# A nanobody against a Clostridium ribonuclease H family protein

The target was a ribonuclease H family protein from Clostridium, possibly a single domain of it.

Target sequence: MKYRLYVSGFCNETRNYESNMGIGGVILNDNGYEKVFSKEIGKGSIIEAHIHGIIYGINEAIKAEKISDLTVYSTNLMIINYLKMKNVEVPRKIEDLIDKILKESEKLKITINYEYFEANEYKYVRNLAEEAIKI

Starting nanobody, numbered sequentially along the chain: DVQLQASGGGSVQAGGSLRLSCVASQNISNFLSMGWYRQVPGSQRERVALIYPDYAQYAGSVEGRFTISRDNAKNSIYLQMNNLKPEDSAVYYCRAYGRDDYWGQGTQVTVSS

In silico complex, binder last:
Amino acid sequence: MKYRLYVSGFCNETRNYESNMGIGGVILNDNGYEKVFSKEIGKGSIIEAHIHGIIYGINEAIKAEKISDLTVYSTNLMIINYLKMKNVEVPRKIEDLIDKILKESEKLKITINYEYFEANEYKYVRNLAEEAIKI
Amino acid sequence: DVQLQASGGGSVQAGGSLRLSCVASQNISNFLSMGWYRQVPGSQRERVALIYPDYAQYAGSVEGRFTISRDNAKNSIYLQMNNLKPEDSAVYYCRAYGRDDYWGQGTQVTVSS
């Protein structure tokens, strides 16, 4: 079965490297499958929050029954461009994290595609990430 | 408080078409999903169609005849109903789902033989 993962990260502090990180996402298929997550995941940067959201979302999606294809939608264009083409310059730390996603994904017996989506087209997903760390 | 205003119902002969509209009082991108449900007197509401940003689901009885769509700029969803049958006669309700479950006032659809 084909699944879609919509995922976003969020950080709540202006100190770029040690902000509280939230992740939020929705996993869907064509047969009415629907899973929602909203989690606080520690401290880091906004880029790291997006990457951790993708990792978490893939790990949740592969638990789904009869998954064969997964399309991962992220609101972070730089990460998506790197995952699709590897022709975007990113900081070394971010490069290492993204390369780990690709290496671990190659071990999976499913097809994974990566796509960008505009946050304003599906604010529900960003709101899930934001709400995870607002108390 | 989210308000949903459904319209576009009416009476048509079998084989005819109608287009339902539902306008939300807030940005529909804030919901997990929206959809159309229908109810005949004495029965439970049944799902007709659901819509996400780029993906839609349909009940088997309407697939190929009905099309759900959304327009974020107008905070609206629509249901284009083609090749209508008497079995499609019902009150149609718009739903928005997210943190809470919101329902519009229904609009009557009547299909005569």

Nothing here was measured; every structure and every effect on binding is a computed prediction.

## Step 1: S29L, L32F and G98P

Honestly, the S29L/L32F/G98P mutant looked like a big step backward in predicted binding. In CDR1, S29 had hydrogen-bonded to the target's backbone at N120, K123 and Y124, while L32 lay against target V26, E34, V36 and Y124. G98, in CDR3, only grazed Y124. The variant could not be docked reliably. Extra bulk or a stiffer loop may have been responsible, but the swaps could not be separated, and all were dropped.

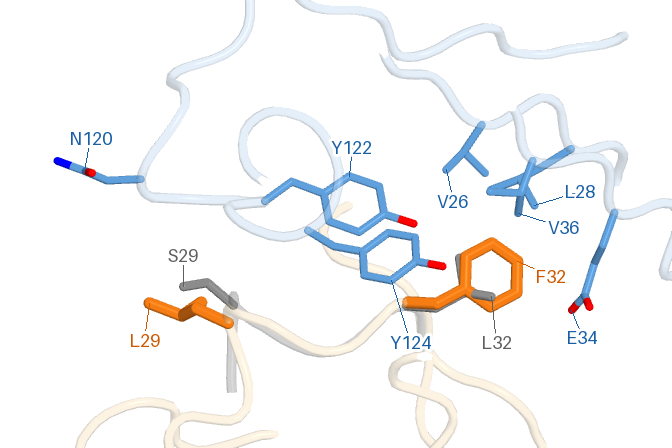
S29L and L32F near target V26, E34, N120 and Y124, with old side chains gray, new ones orange and target residues blue. Throughout, dashed lines are the polar contacts of just the one model drawn; the text counts only contacts that most of the models share.

## Step 2: N30G, D54H and Q57S

The N30G/D54H/Q57S variant was predicted to bind far more strongly than the starting design. In CDR2, H54 kept the aspartate's hydrogen bond to target Y6 and added ring packing against Y6 and Y73. S57 bonded to the backbone of target D30, where the glutamine had used N29. Position 30, in CDR1, remained marginal.

Elsewhere, the binder's Y55 gained target L28 and its Y97 reached E34, while L32 lost V26 and V36 and framework N72 let go of E121. The histidine was an appealing explanation, though it was not isolated. All three swaps were carried forward.

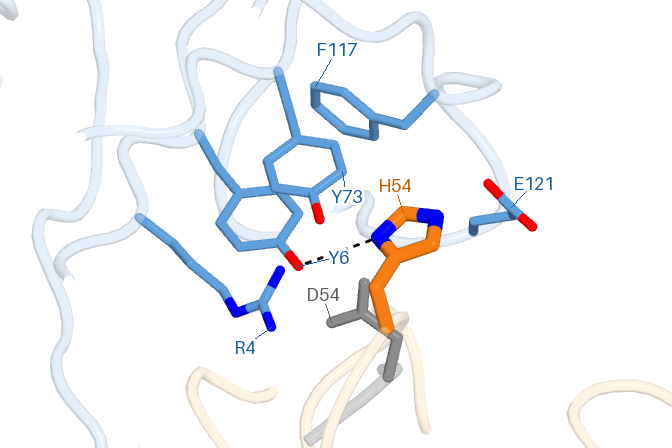
D54H beside target Y6, Y73 and F117.

## Step 3: Y97S

With Y97S, predicted binding improved. The CDR3 tyrosine had packed against and hydrogen-bonded to target E34, whereas the serine held no lasting contact. However, the binder's S33 now bonded to E34, and L32 recovered target V26 and V36. Removing the ring probably let CDR1 settle against those strand residues. The swap was kept.

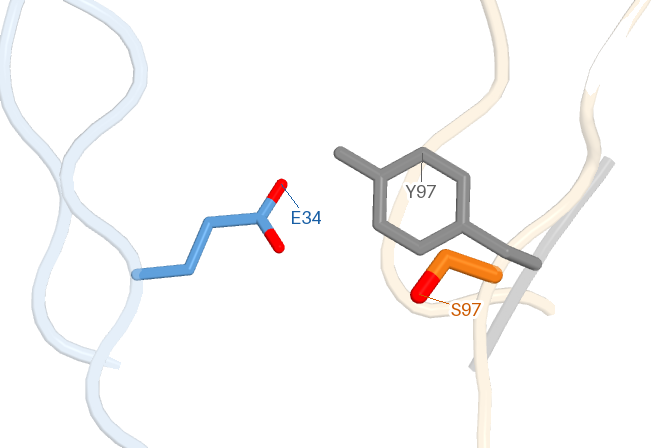
Y97S and target E34.

## Step 4: I28T

The I28T mutant looked like a wash in the prediction, against the best design so far. Neither side chain at this CDR1 position touched the target consistently. A hydrogen bond from framework R70 to the backbone of target E121 disappeared at no evident cost. I28 stayed.

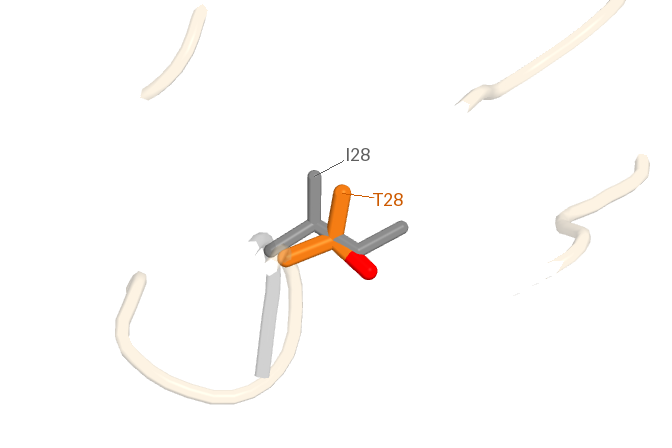
I28T, with no target residue close enough to be drawn.

## Step 5: Y52F

The Y52F variant was expected to bind far more weakly than the best design so far. In CDR2, Y52 had rested on target L28 and E34 and hydrogen-bonded to E34. Lacking the hydroxyl, the phenylalanine turned up against target E121 and Y124 instead, and the binder's S33 and S57 lost their hydrogen bonds too. That hydroxyl seemed to hold the nanobody in register, and the tyrosine remained.

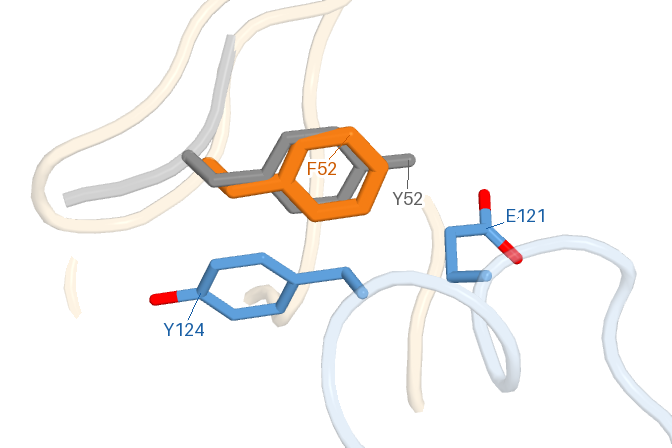
Y52F near target E121 and Y124, with the old binder laid onto the new pose.

## Step 6: F31Y and R99E

With F31Y and R99E together, computed binding worsened sharply. F31, in CDR1, had only brushed target Y122 and Y124, while R99, in CDR3, formed a salt bridge with target E131. Neither replacement held a contact, and the binder's S57 lost its backbone bond. Putting an acid opposite E131 was the likelier culprit, although F31Y could not be cleared. Both were discarded.

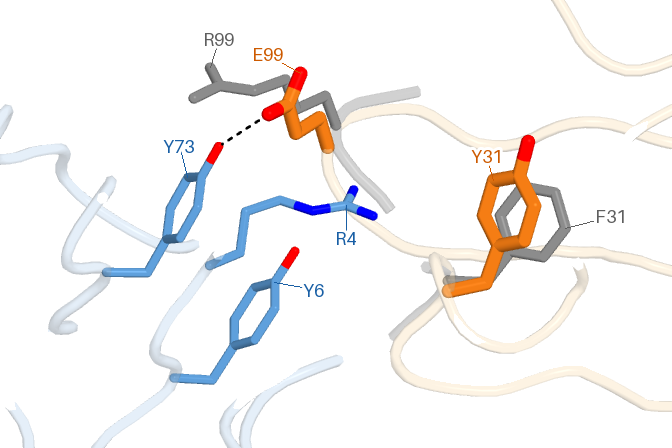
F31Y and R99E with target R4, Y6 and Y73, the old binder laid onto the new pose.

## Step 7: S57W

Frankly, S57W looked like a step backward in modelled binding. The serine had nestled against the target's loop residue D30 and hydrogen-bonded to its backbone. Tryptophan gave that up to lean on target N31, apparently a poor trade at this polar turn. S57 was retained.

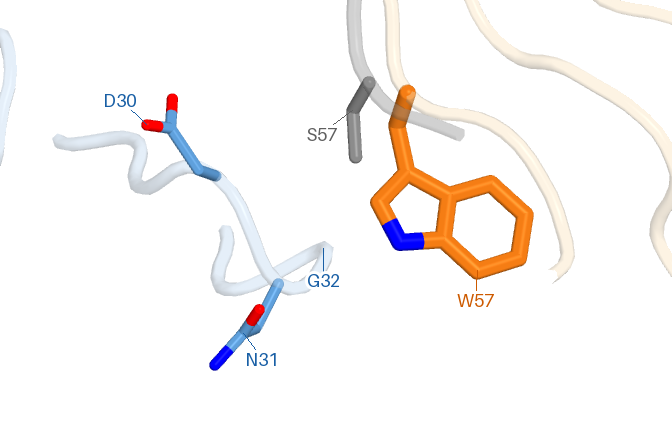
S57W beside target D30, N31 and G32.

## Step 8: H54I

The H54I variant was predicted to bind much less strongly than the best design so far. Isoleucine still packed on target Y6 and Y73 but could not hydrogen-bond to Y6, and the binder's S57 and R70 also lost their backbone bonds. Hydrophobic contact alone appeared insufficient here, where histidine offered both a flat ring and a polar nitrogen. H54 stayed.

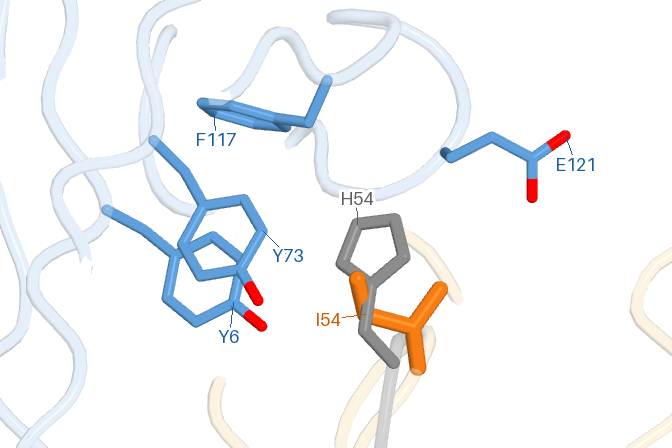
H54I against target Y6 and Y73.

## Step 9: S29D and S33Y

With S29D and S33Y, predicted binding fell steeply. D29 kept the backbone pairing with target K123 and Y124 and gained a salt bridge to K123, but lost the serine's bond to N120. Y33 scarcely reached target E34, which S33 had hydrogen-bonded.

The binder's Y52 also lost its bond to E34, and L32 came off E34 and V36, although H54 picked up F117. Disruption around E34 may have outweighed the gains, but neither swap could be blamed alone. Neither was kept.

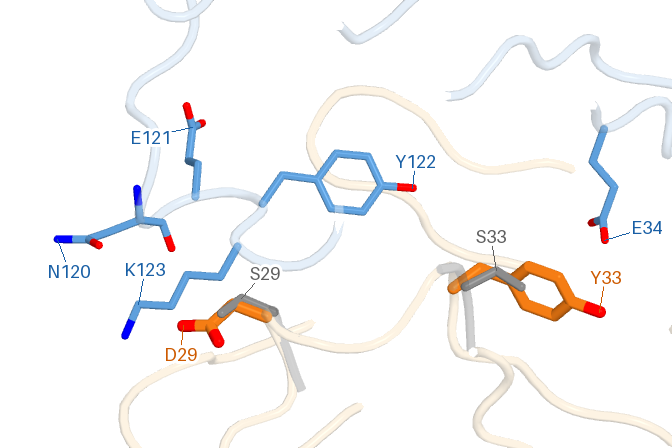
S29D and S33Y with target E34, N120 and K123.

## Step 10: G30Y and Y55F

The G30Y/Y55F mutant looked like an improvement in predicted binding. Where glycine had only skimmed the target helix, Y30 packed on its K123 and N127. In CDR2, F55 kept the tyrosine's packing on target R4 and L28 while giving up N29, including a backbone hydrogen bond. The added helix contact plausibly helped, though the credit could not be divided. Both swaps entered the best design so far.

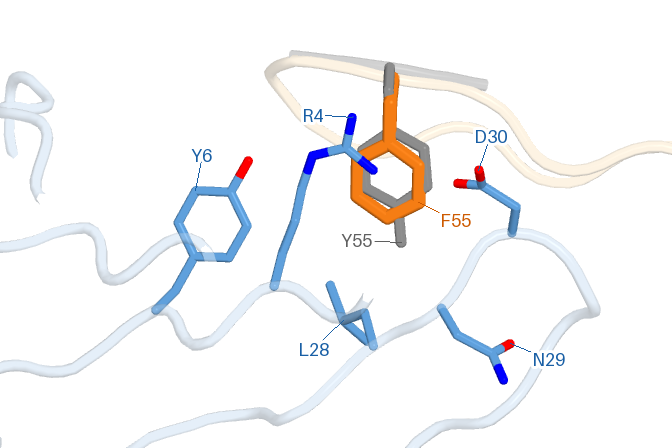
Y55F among target R4, L28, N29 and D30.

## Step 11: L32E

The L32E variant was expected to bind far more weakly than the best design so far. Leucine had sat among target V26, E34 and Y124, its backbone bonded to Y122. With glutamate, no dependable pose emerged. Burying a charge in a largely hydrophobic patch, next to the acidic E34, was probably too costly. L32 remained.

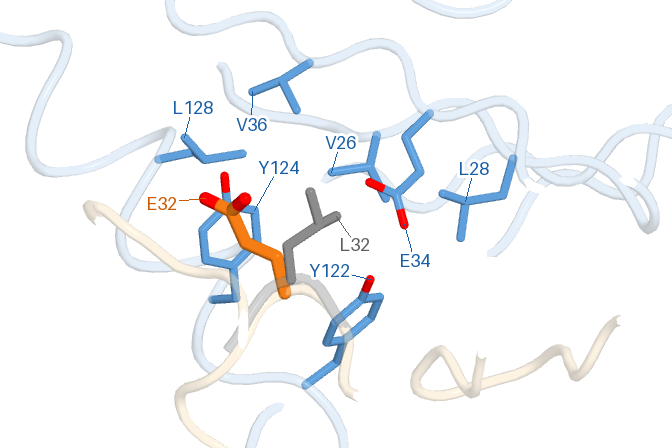
L32E near target V26, E34 and Y124, with the variant laid onto the earlier design's pose.

## Step 12: F31E, F55G and S57L

With F31E, F55G and S57L, computed binding deteriorated badly, and the complex could not be modelled with confidence. Glycine removed the ring that had covered target R4 and L28, leucine removed the hydroxyl facing target D30, and glutamate put a charge near target Y122 and Y124. Any of these might have contributed, and none was adopted.

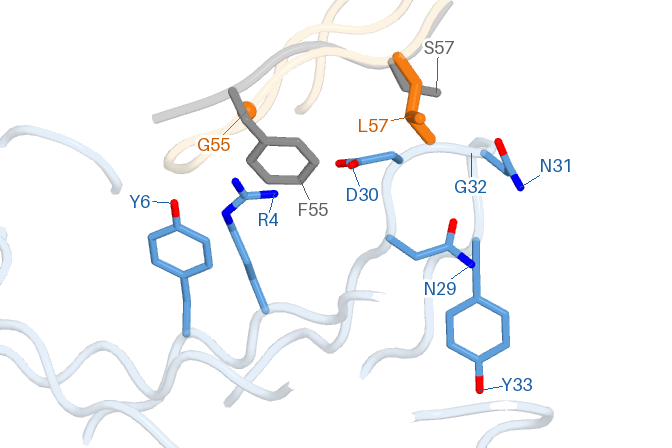
F55G and S57L near target R4, N29 and D30, with the variant laid onto the earlier design's pose.

## Step 13: S29T, S57Q and S97K

Honestly, the S29T/S57Q/S97K mutant looked like a wash for predicted binding. T29 lost the bond to target N120 but touched E121 and preserved the backbone pairing. Q57 bonded to the backbone of target N29 and G32 in place of D30, and K97 formed a salt bridge with target E34. Either each swap was tolerated or gains and losses cancelled. The best design so far stood.

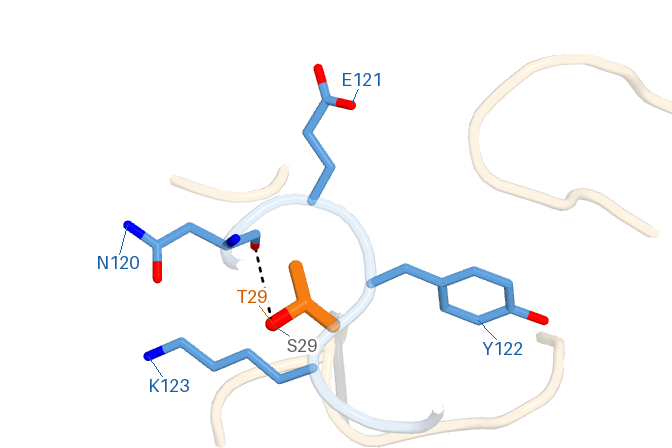
S29T beside target N120, E121 and K123.

## Step 14: G98Y

The G98Y variant was predicted to bind about as strongly as the best design so far. Unlike glycine, the tyrosine packed on target Y124 and hydrogen-bonded to E131, but the binder's S57 lost its bond to target D30. That loss might have offset the gain, though the contacts did not settle the matter. G98 stayed.

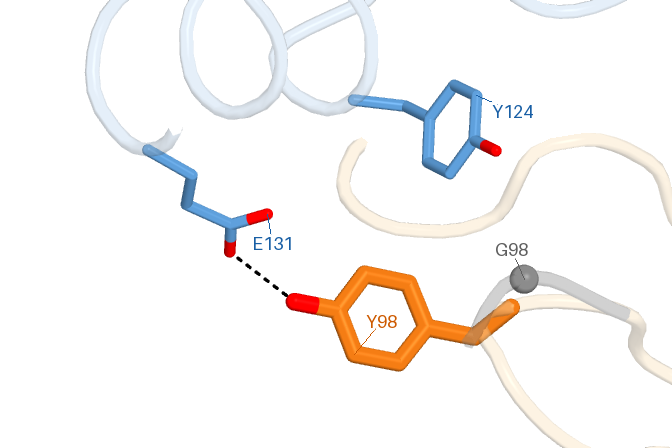
Y98, from the G98Y swap, with target Y124 and E131.

## Step 15: S29E, S57Y and Y58A

With S29E, S57Y and Y58A, modelled binding worsened greatly. E29 kept the backbone pairing and touched target E121 and K123, but lost N120. Y57 lay on target D30 and N31 without a hydrogen bond, and A58, in CDR2, gave up a faint contact with D30. Framework R70 lost its bond to E121. An acid near E121 and another large ring at 57 were both suspects. The set was rejected.

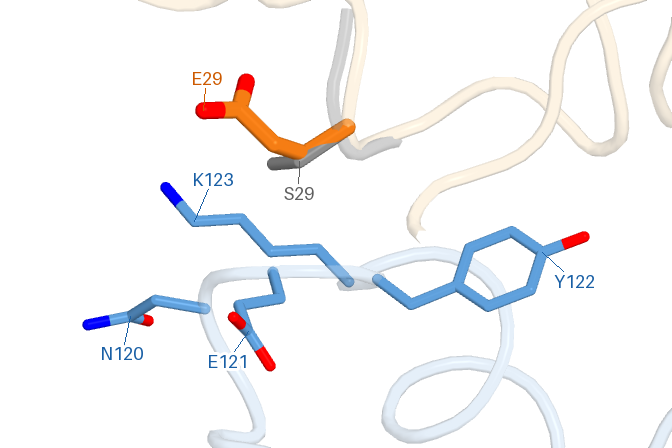
S29E next to target N120, E121 and K123.

## Step 16: N27A, S29D and L32E

The N27A/S29D/L32E mutant looked like a major step backward in predicted binding, with no trustworthy pose. In CDR1, N27 had only grazed target K123, whereas S29 gripped the helix backbone and L32 filled the patch by V26 and Y124. L32E alone had already unsettled the complex, so little could be learned about the other swaps. None was kept.

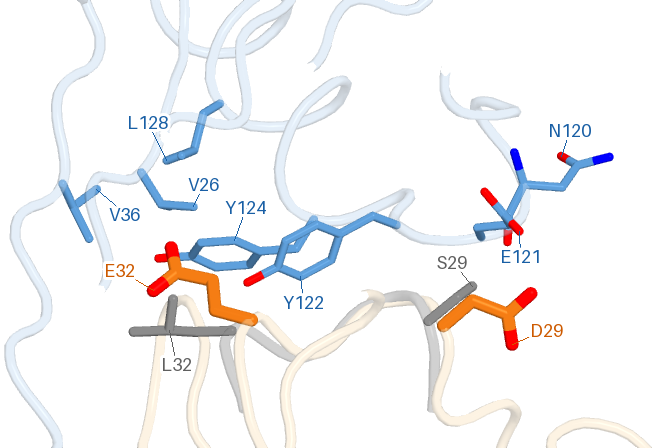
S29D and L32E near target V26, N120 and Y124, with the variant laid onto the earlier design's pose.

## The final design

The best design overall came from step 10 and carried N30Y, D54H, Y55F, Q57S and Y97S relative to the start. It was predicted to bind far better than the starting nanobody, with a confidently modelled interface.

Final sequence: DVQLQASGGGSVQAGGSLRLSCVASQNISYFLSMGWYRQVPGSQRERVALIYPHFASYAGSVEGRFTISRDNAKNSIYLQMNNLKPEDSAVYYCRASGRDDYWGQGTQVTVSS

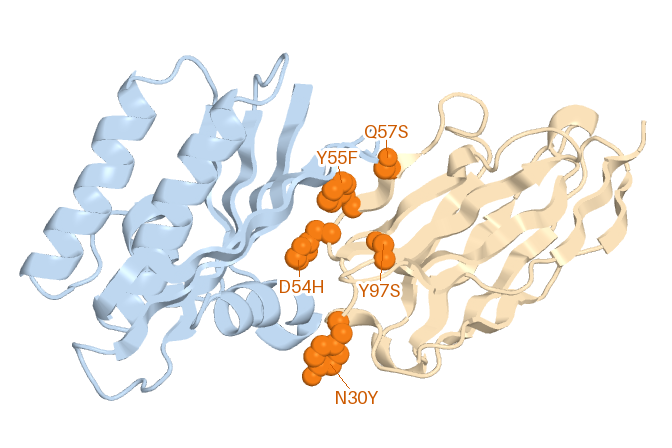
The final complex, with the target pale blue, the binder pale orange and side chains that differ from the start as orange spheres.

## What this target wants from a binder

The predictions favored an interface carried by CDR1 and CDR2. In CDR1, that meant a small polar residue at 29, its backbone paired with target K123 and Y124, and leucine at 32 against target V26 and Y124. Tyrosine at 30, lying on the helix, belonged to a favorable pair of swaps. Target E34 was best served by the hydroxyls of the binder's S33 and Y52, with serine preferred over tyrosine at 97.

In CDR2, the models favored histidine at 54 to pack on and bond to target Y6, an aromatic ring at 55 over target R4 and L28, and serine or perhaps glutamine at 57 to reach the backbone around target D30.

They disfavored a charge at 32, removing the hydroxyl at 52, a purely hydrophobic residue at 54 and bulky rings at 57. Acids at 29, 31 or 99 and tyrosine at 33 also fared poorly, though only in combinations. Extra contacts from CDR3 brought no predicted net gain when they came at the expense of those made by the other loops.